Minibinder mutations against an Arm DNA-binding domain-containing protein

The target was an Arm DNA-binding domain-containing protein from Tateyamaria sp., possibly a single domain of it.

Target sequence: MALHKLTDAKARNFKGTGKIGDGGGLWLVSQESGAKQWFARISIQGKRREIGLGGYPVVTLEMARRFALEARRVAKEGGEALFCCCSVNGGF

Starting minibinder, 68 residues: DDYEALSPRERRKFRSLKRQMIRSGRRGRAPRFSRENRRFYRSLLRRARESPRYRRIMRRMIAALLAA

The site spanned a target helix, bearing nonpolar M63, F67, A71 and V74 beside charged R66, E70 and R73, along with strand residues including Q37, I42, R49, I51 and L53, and a loop carrying V58 and V59. All structures and binding changes came from computational prediction, with nothing measured at the bench. Each mutant was compared with the baseline, the best design up to that point.

Mutant 1. For this binder, L65K was predicted to hinder binding severely. L65, in binder helix 3, had packed against target I51 and F67; with lysine there, no reliable complex emerged. Burying a charge between two hydrophobic side chains was the likely cost.

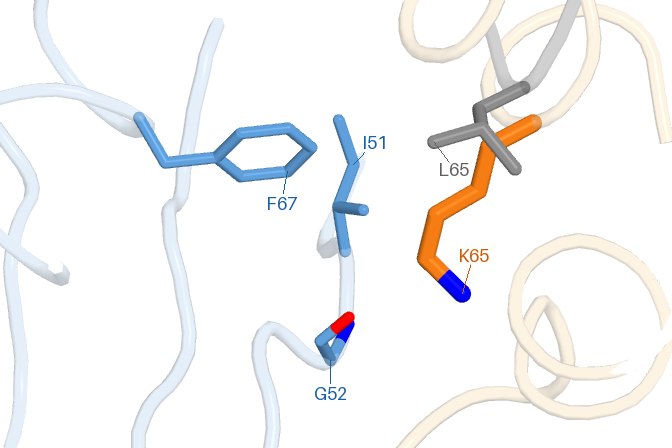
L65K near target I51, G52 and F67, with the old side chain gray, the new one orange and target residues blue. The close-ups each come from a single predicted structure, whose polar contacts are dashed; the text follows the consensus of the predictions, so the two can differ.

Mutant 2. With R60I, A63I, L65D and A67Q, all in helix 3, predicted recognition of the target was far poorer than in the baseline. Binder R60 had rested on target F92, and L65 on target I51 and F67, while the alanines grazed target V74 and R49. The binder could no longer be placed with confidence. A charge at position 65 was again a suspect, though its effect was not isolated.

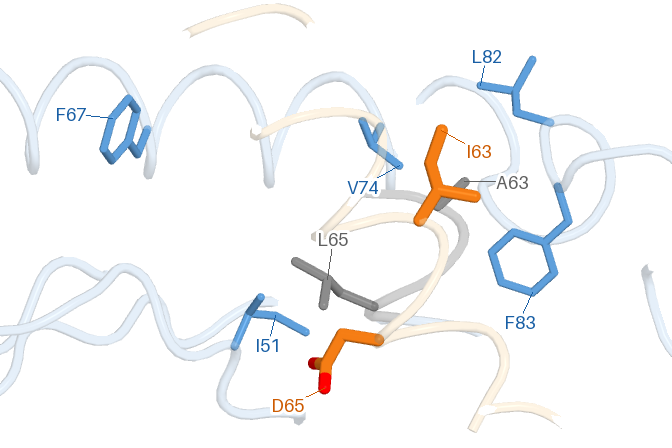
L65D and A63I with target I51, F67, V74, L82 and F83.

Mutant 3. Given I62H, modelled binding dropped sharply. I62, in binder helix 3, had nestled among target F67, E70, A71 and V74, and the mutant had no dependable pose. A flat, polar imidazole probably fitted poorly where a branched hydrocarbon had sat.

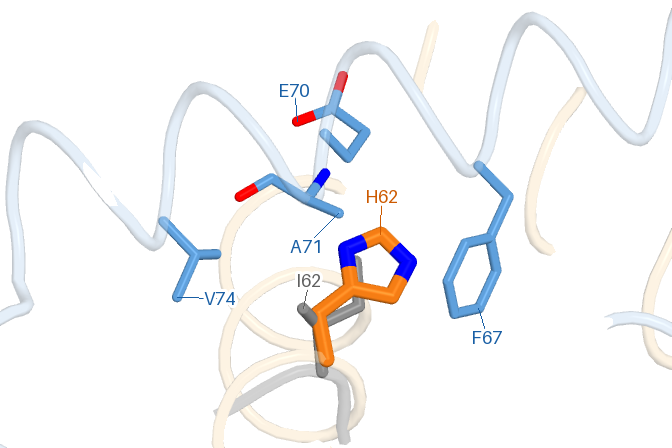
I62H laid onto the earlier pose, with target F67, E70, A71 and V74.

Mutant 4. Against the target, A68Q was predicted to perform on par with the baseline, and it was not kept. The binder's last residue made a backbone hydrogen bond to target R49 as either alanine or glutamine, which suggested that its side chain mattered little. Elsewhere, binder P31 lost its packing against target G52.

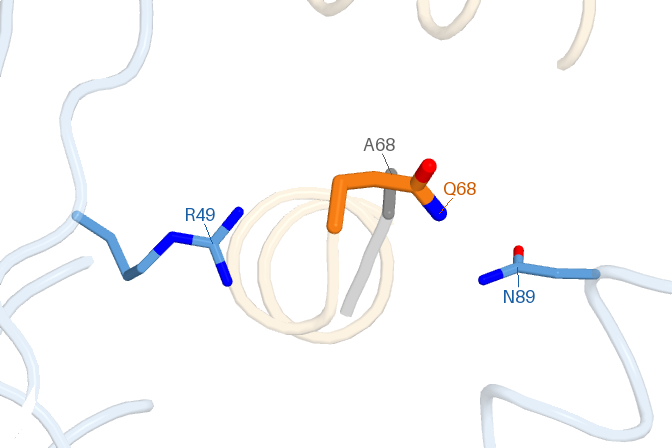
A68Q with target R49 and N89.

Mutant 5. A64N made no appreciable difference to computed complex formation and was set aside. In helix 3, asparagine packed against target F92, which alanine had only brushed. Binder S24 and M61 gained contacts with target G52 and F92, while binder A30, P31 and R55 lost theirs with target Q37, G52 and E70, respectively. These changes may have cancelled out.

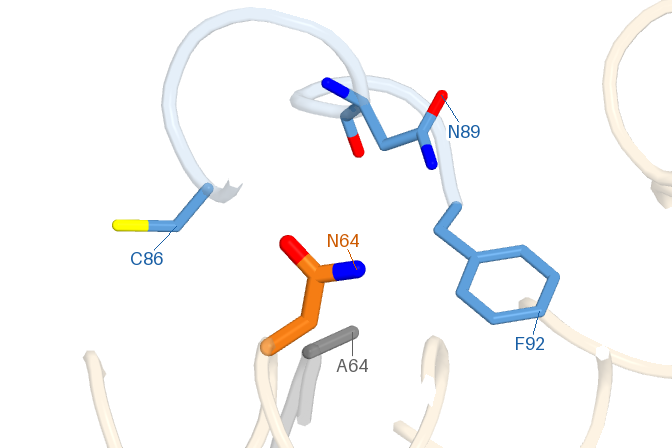
A64N with target C86, N89 and F92.

Mutant 6. R49G was predicted to help binding. Binder R49, in helix 2, had lain against target R66, bringing two positive charges together, whereas glycine hardly reached that residue. Relief of the repulsion plausibly outweighed both the lost packing and glycine's low helix propensity. This mutant became the baseline.

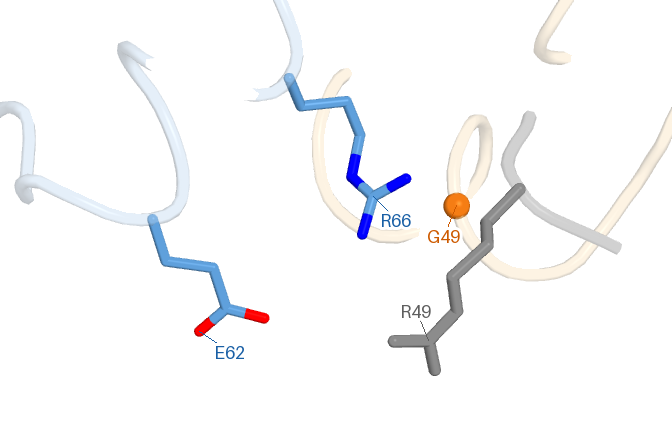
Binder R49G with target E62 and R66.

Mutant 7. In the mutant carrying G28D, R38K, Y41K and L66F, modelled recognition was much poorer than in the baseline. Binder loop residue G28 had skimmed target F39. In helix 2, R38 had leaned on target V58, and Y41 had hydrogen-bonded to the target L53 backbone while packing against target L53, V59 and F67. In helix 3, L66 had filled a patch including target I42, I44, I51 and V74. No credible pose remained; losing the tyrosine ring or crowding the leucine's patch could each have contributed.

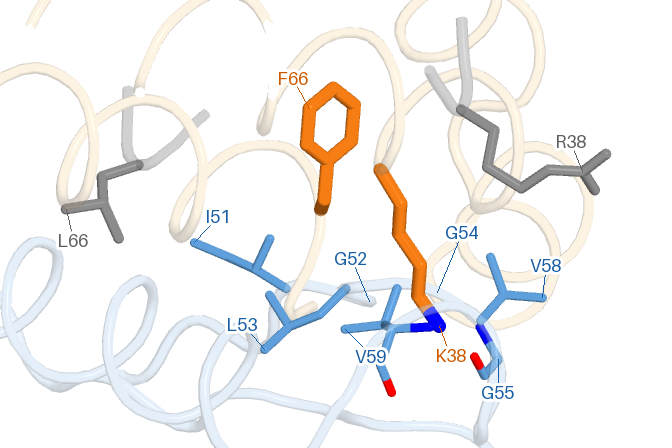
L66F and R38K laid onto the earlier pose, with target I51 through G55, V58 and V59.

Mutant 8. The combination of R29Y, P31N, L45F and I62K performed far worse than the baseline in the prediction. In the binder loop, R29 had lightly touched target F39 and G52, and P31 had lain along target G52 to G54. Binder L45 in helix 2 and I62 in helix 3 had both met target F67. The mutant's placement was uncertain. Lysine in the largely nonpolar seat of I62 was a plausible cause, though not separable from the others.

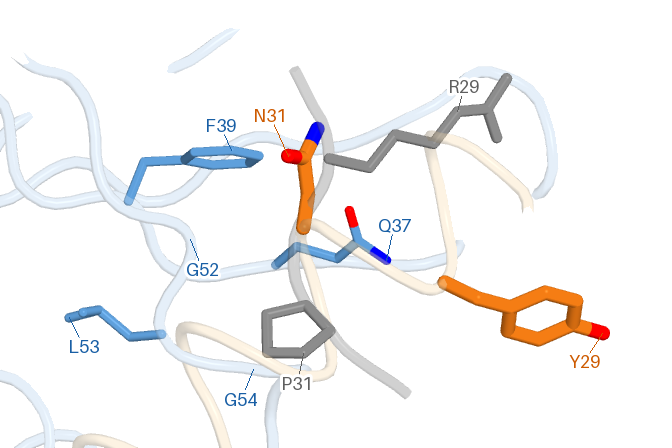
R29Y and P31N laid onto the earlier pose, with target Q37, F39 and G52 through G54.

Mutant 9. With P31V, predicted binding dropped. The loop proline had covered target G52, L53 and G54, but valine only grazed target Q37. The binder shifted, its A30 leaving target G52 and G54 and its R55 leaving target E70, although its A64 gained target F92. Proline's rigid ring may have held this version of the loop against the strand.

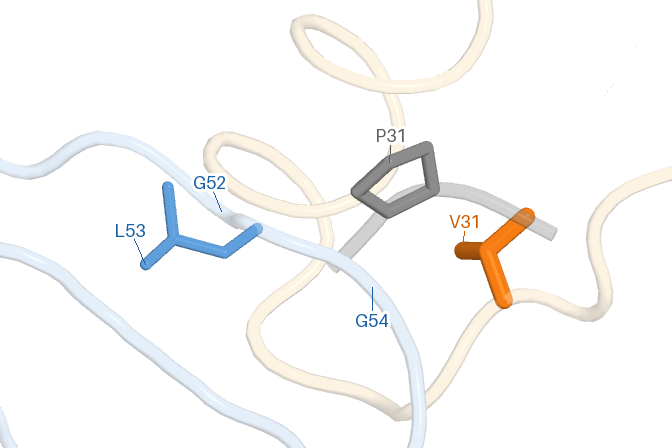
P31V with target G52, L53 and G54.

Mutant 10. For this binder, G25A was computed to be binding-neutral. Neither residue at this helix 1 position kept a consistent contact with the target, so the added methyl group apparently had little to act on. The baseline stayed unchanged.

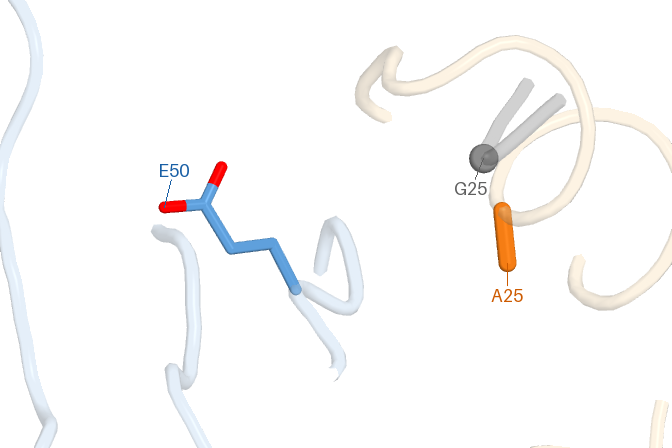
G25A with target E50.

Mutant 11. In the F33W mutant, predicted recognition was poorer than in the baseline. Tryptophan in the binder loop pressed against target L53 and G54, which phenylalanine had scarcely reached, but the pose moved. Binder S24 and Y41 gained target G52 and M63, while binder A30 and P31 both lost target G52, and A30 also lost target G54. The larger ring seemed to win its contacts at its neighbours' expense.

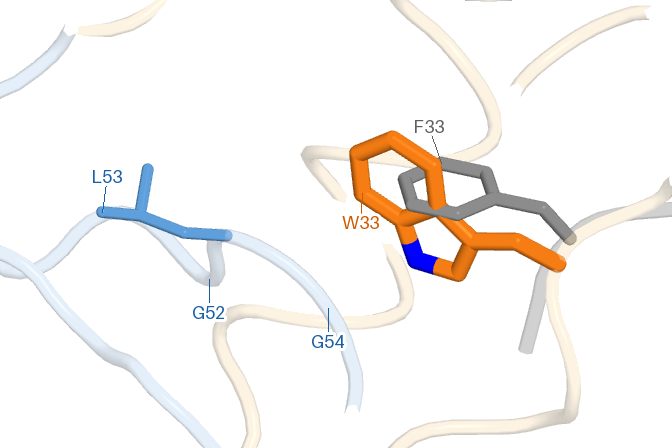
F33W with target G52, L53 and G54.

Mutant 12. Together, G25A, A30G, P31V and R38E were predicted to perform better than the baseline, and all were carried forward. In the binder loop, G30 gave up alanine's packing and only brushed target Q37 and F39, while V31 made a backbone hydrogen bond to target Q37 and packed against target G52. Binder A25 grazed target E50, and E38 met target V58 as arginine had. Binder L45 and L65 lost contact with target F67. Since P31V alone had been unfavorable, context mattered: a flexible glycine next door may have let the loop settle differently, but no single mutation could be credited.

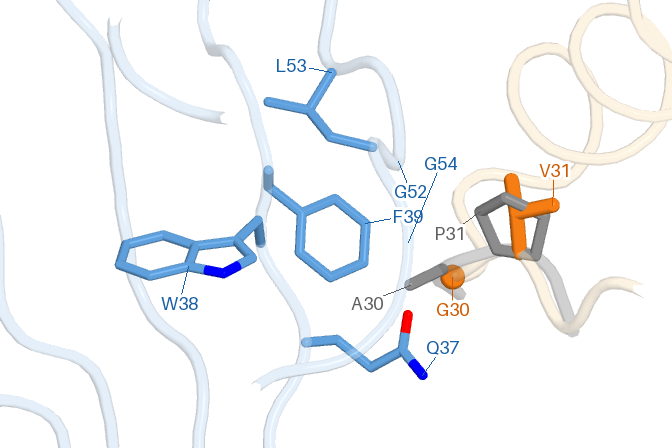
A30G and P31V with target Q37 through F39 and G52 through G54.

Mutant 13. M58Y brought a large loss in computed complex formation. In helix 3, tyrosine contacted target F67 and E70 just as methionine had. Binder M21 lost target F67, and binder A63 gained target L82. The bulky ring may have disturbed packing around target F67, though the contacts hardly explained so large a loss.

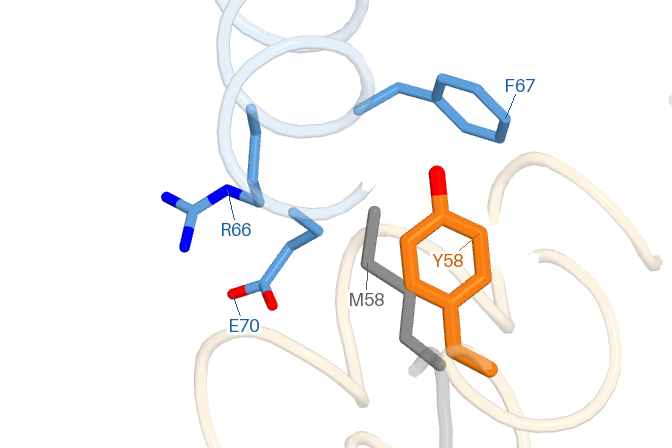
M58Y with target R66, F67 and E70.

Mutant 14. M58L helped binding in the prediction and joined the baseline. Leucine kept methionine's contacts with target F67 and E70, and binder L45 and L65 both regained target F67. A compact, branched aliphatic side chain probably let these neighbours close around the target ring better than methionine or tyrosine did.

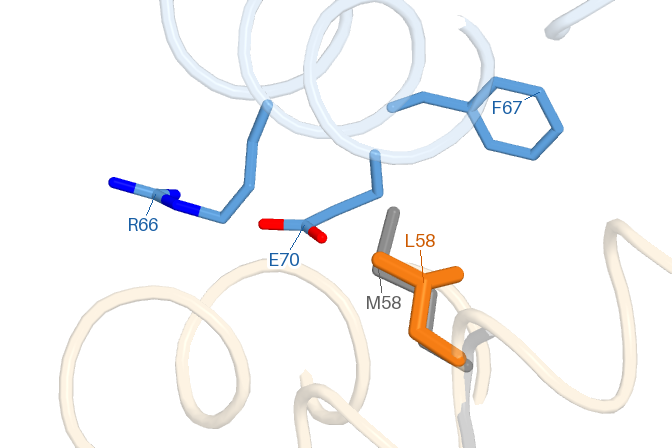
M58L with target R66, F67 and E70.

Mutant 15. Given E36D, expected binding stayed level, and the mutation was not adopted. This helix 2 position had no lasting contact with the target before or after, so shortening the side chain while keeping its charge presumably left the interface alone.

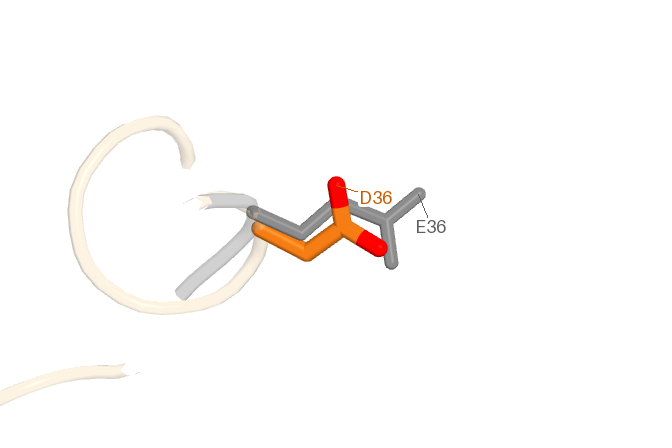
E36D, with no target residue close enough to be drawn.

Mutant 16. With R29W, E38W, L45E and R46W, modelled recognition fell far below the baseline. In helix 2, binder position 38 moved from target V58 to target V59 and M63, and position 45 traded packing on target M63 and F67 for a salt bridge with target R66. Binder W29 only brushed target Q37, and position 46 lost its faint contact with target R66. The pose shifted, and binder Y41 lost its hydrogen bond and its packing against target L53 and V59. The new salt bridge apparently could not offset the combined disruption.

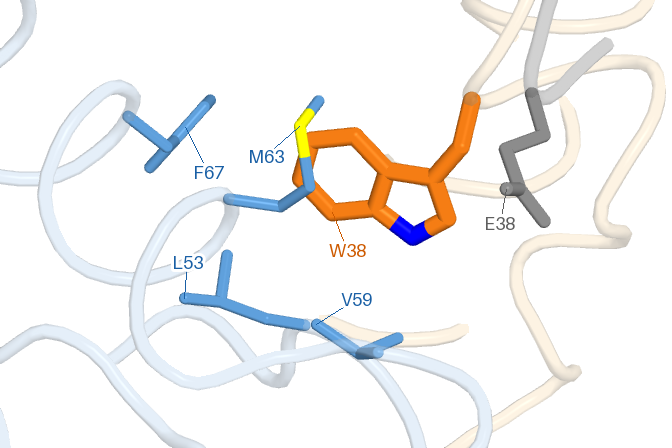
E38W, with the old binder laid onto the new pose, beside target L53, V59, M63 and F67.

Mutant 17. The mutant with R29L, F33M, Y41F and L66A was predicted to perform much worse than the baseline. Binder loop residues L29 and M33 made firmer contact with target F39 and L53, and binder M21 gained target I51. However, F41 lacked the hydroxyl that had bonded to the target L53 backbone, and A66 kept only target I44 from leucine's broad patch. Binder R42 also lost its hydrogen bond to the target V58 backbone, and binder L65 lost target F67. Y41F and L66A were the likeliest causes, though neither was tested alone.

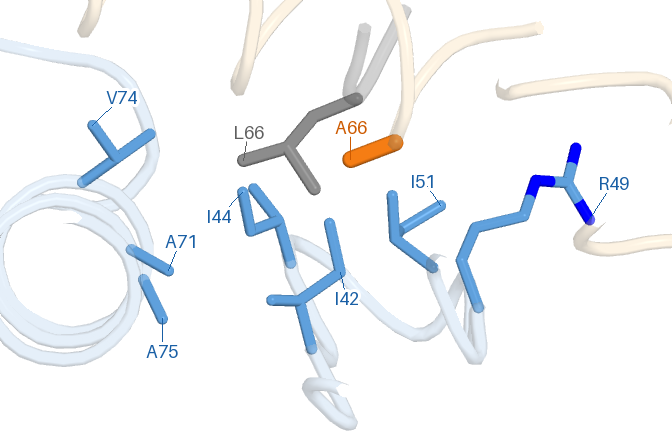
L66A with target I42, I44, R49, I51, A71, V74 and A75.

Mutant 18. For F33M, L58A, R59K and A67M, the computed consequence for complex formation was a heavy loss. In binder helix 3, L58 had packed against target F67 and E70, R59 had formed a salt bridge with target E70, and A67 had met target L82. Loop residue F33 had only skimmed target L53 and G54. No trustworthy pose was found. Truncating L58 may have left a cavity beside target F67, but its share of the loss was unresolved.

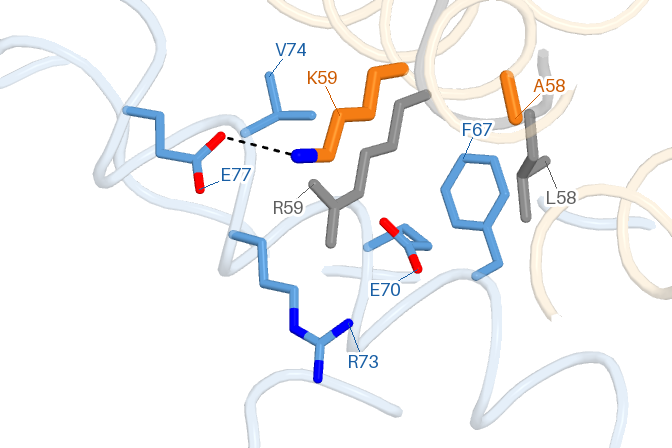
R59K and L58A with target F67, E70, R73, V74 and E77.

The best design overall was mutant 14, which carried G25A, A30G, P31V, R38E, R49G and M58L. Its interface was modelled with confidence, and it was predicted to bind far better than the start.

Final sequence: DDYEALSPRERRKFRSLKRQMIRSARRGRGVRFSRENERFYRSLLRRAGESPRYRRILRRMIAALLAA

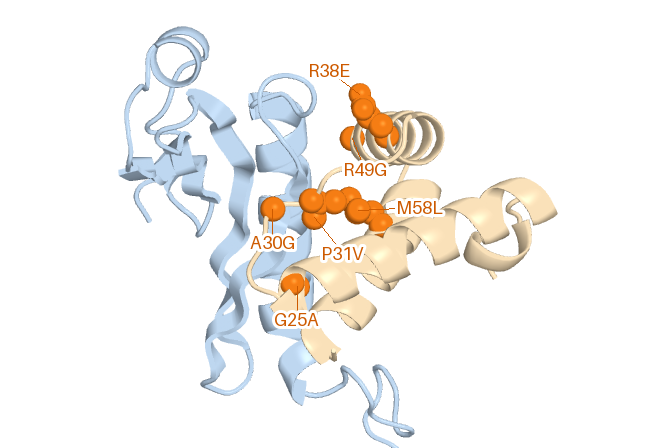
The whole final complex, with the target pale blue, the binder pale orange and side chains that differ from the start as orange spheres.

The predictions favored a hydrophobic binder face around target F67, built from M21, Y41, L45, L58, I62 and L65, with L66 extending it onto target I42, I44 and I51. Single mutations supported medium-sized aliphatic side chains at binder positions 58, 62 and 65; the case for Y41, L45 and L66 rested on contacts and combined mutations. Around this core, binder Y41 and R42 hydrogen-bonded to the target backbone, and binder R55 and R59 paired with target E70. Glycine was favored over arginine at binder position 49, opposite target R66, while valine at binder position 31 was favored only in the company of A25, G30 and E38. The predictions argued against polar or charged residues at binder positions 62 and 65, tyrosine at 58 and tryptophan at 33, and were indifferent to the single changes tried at 25, 36, 64 and 68.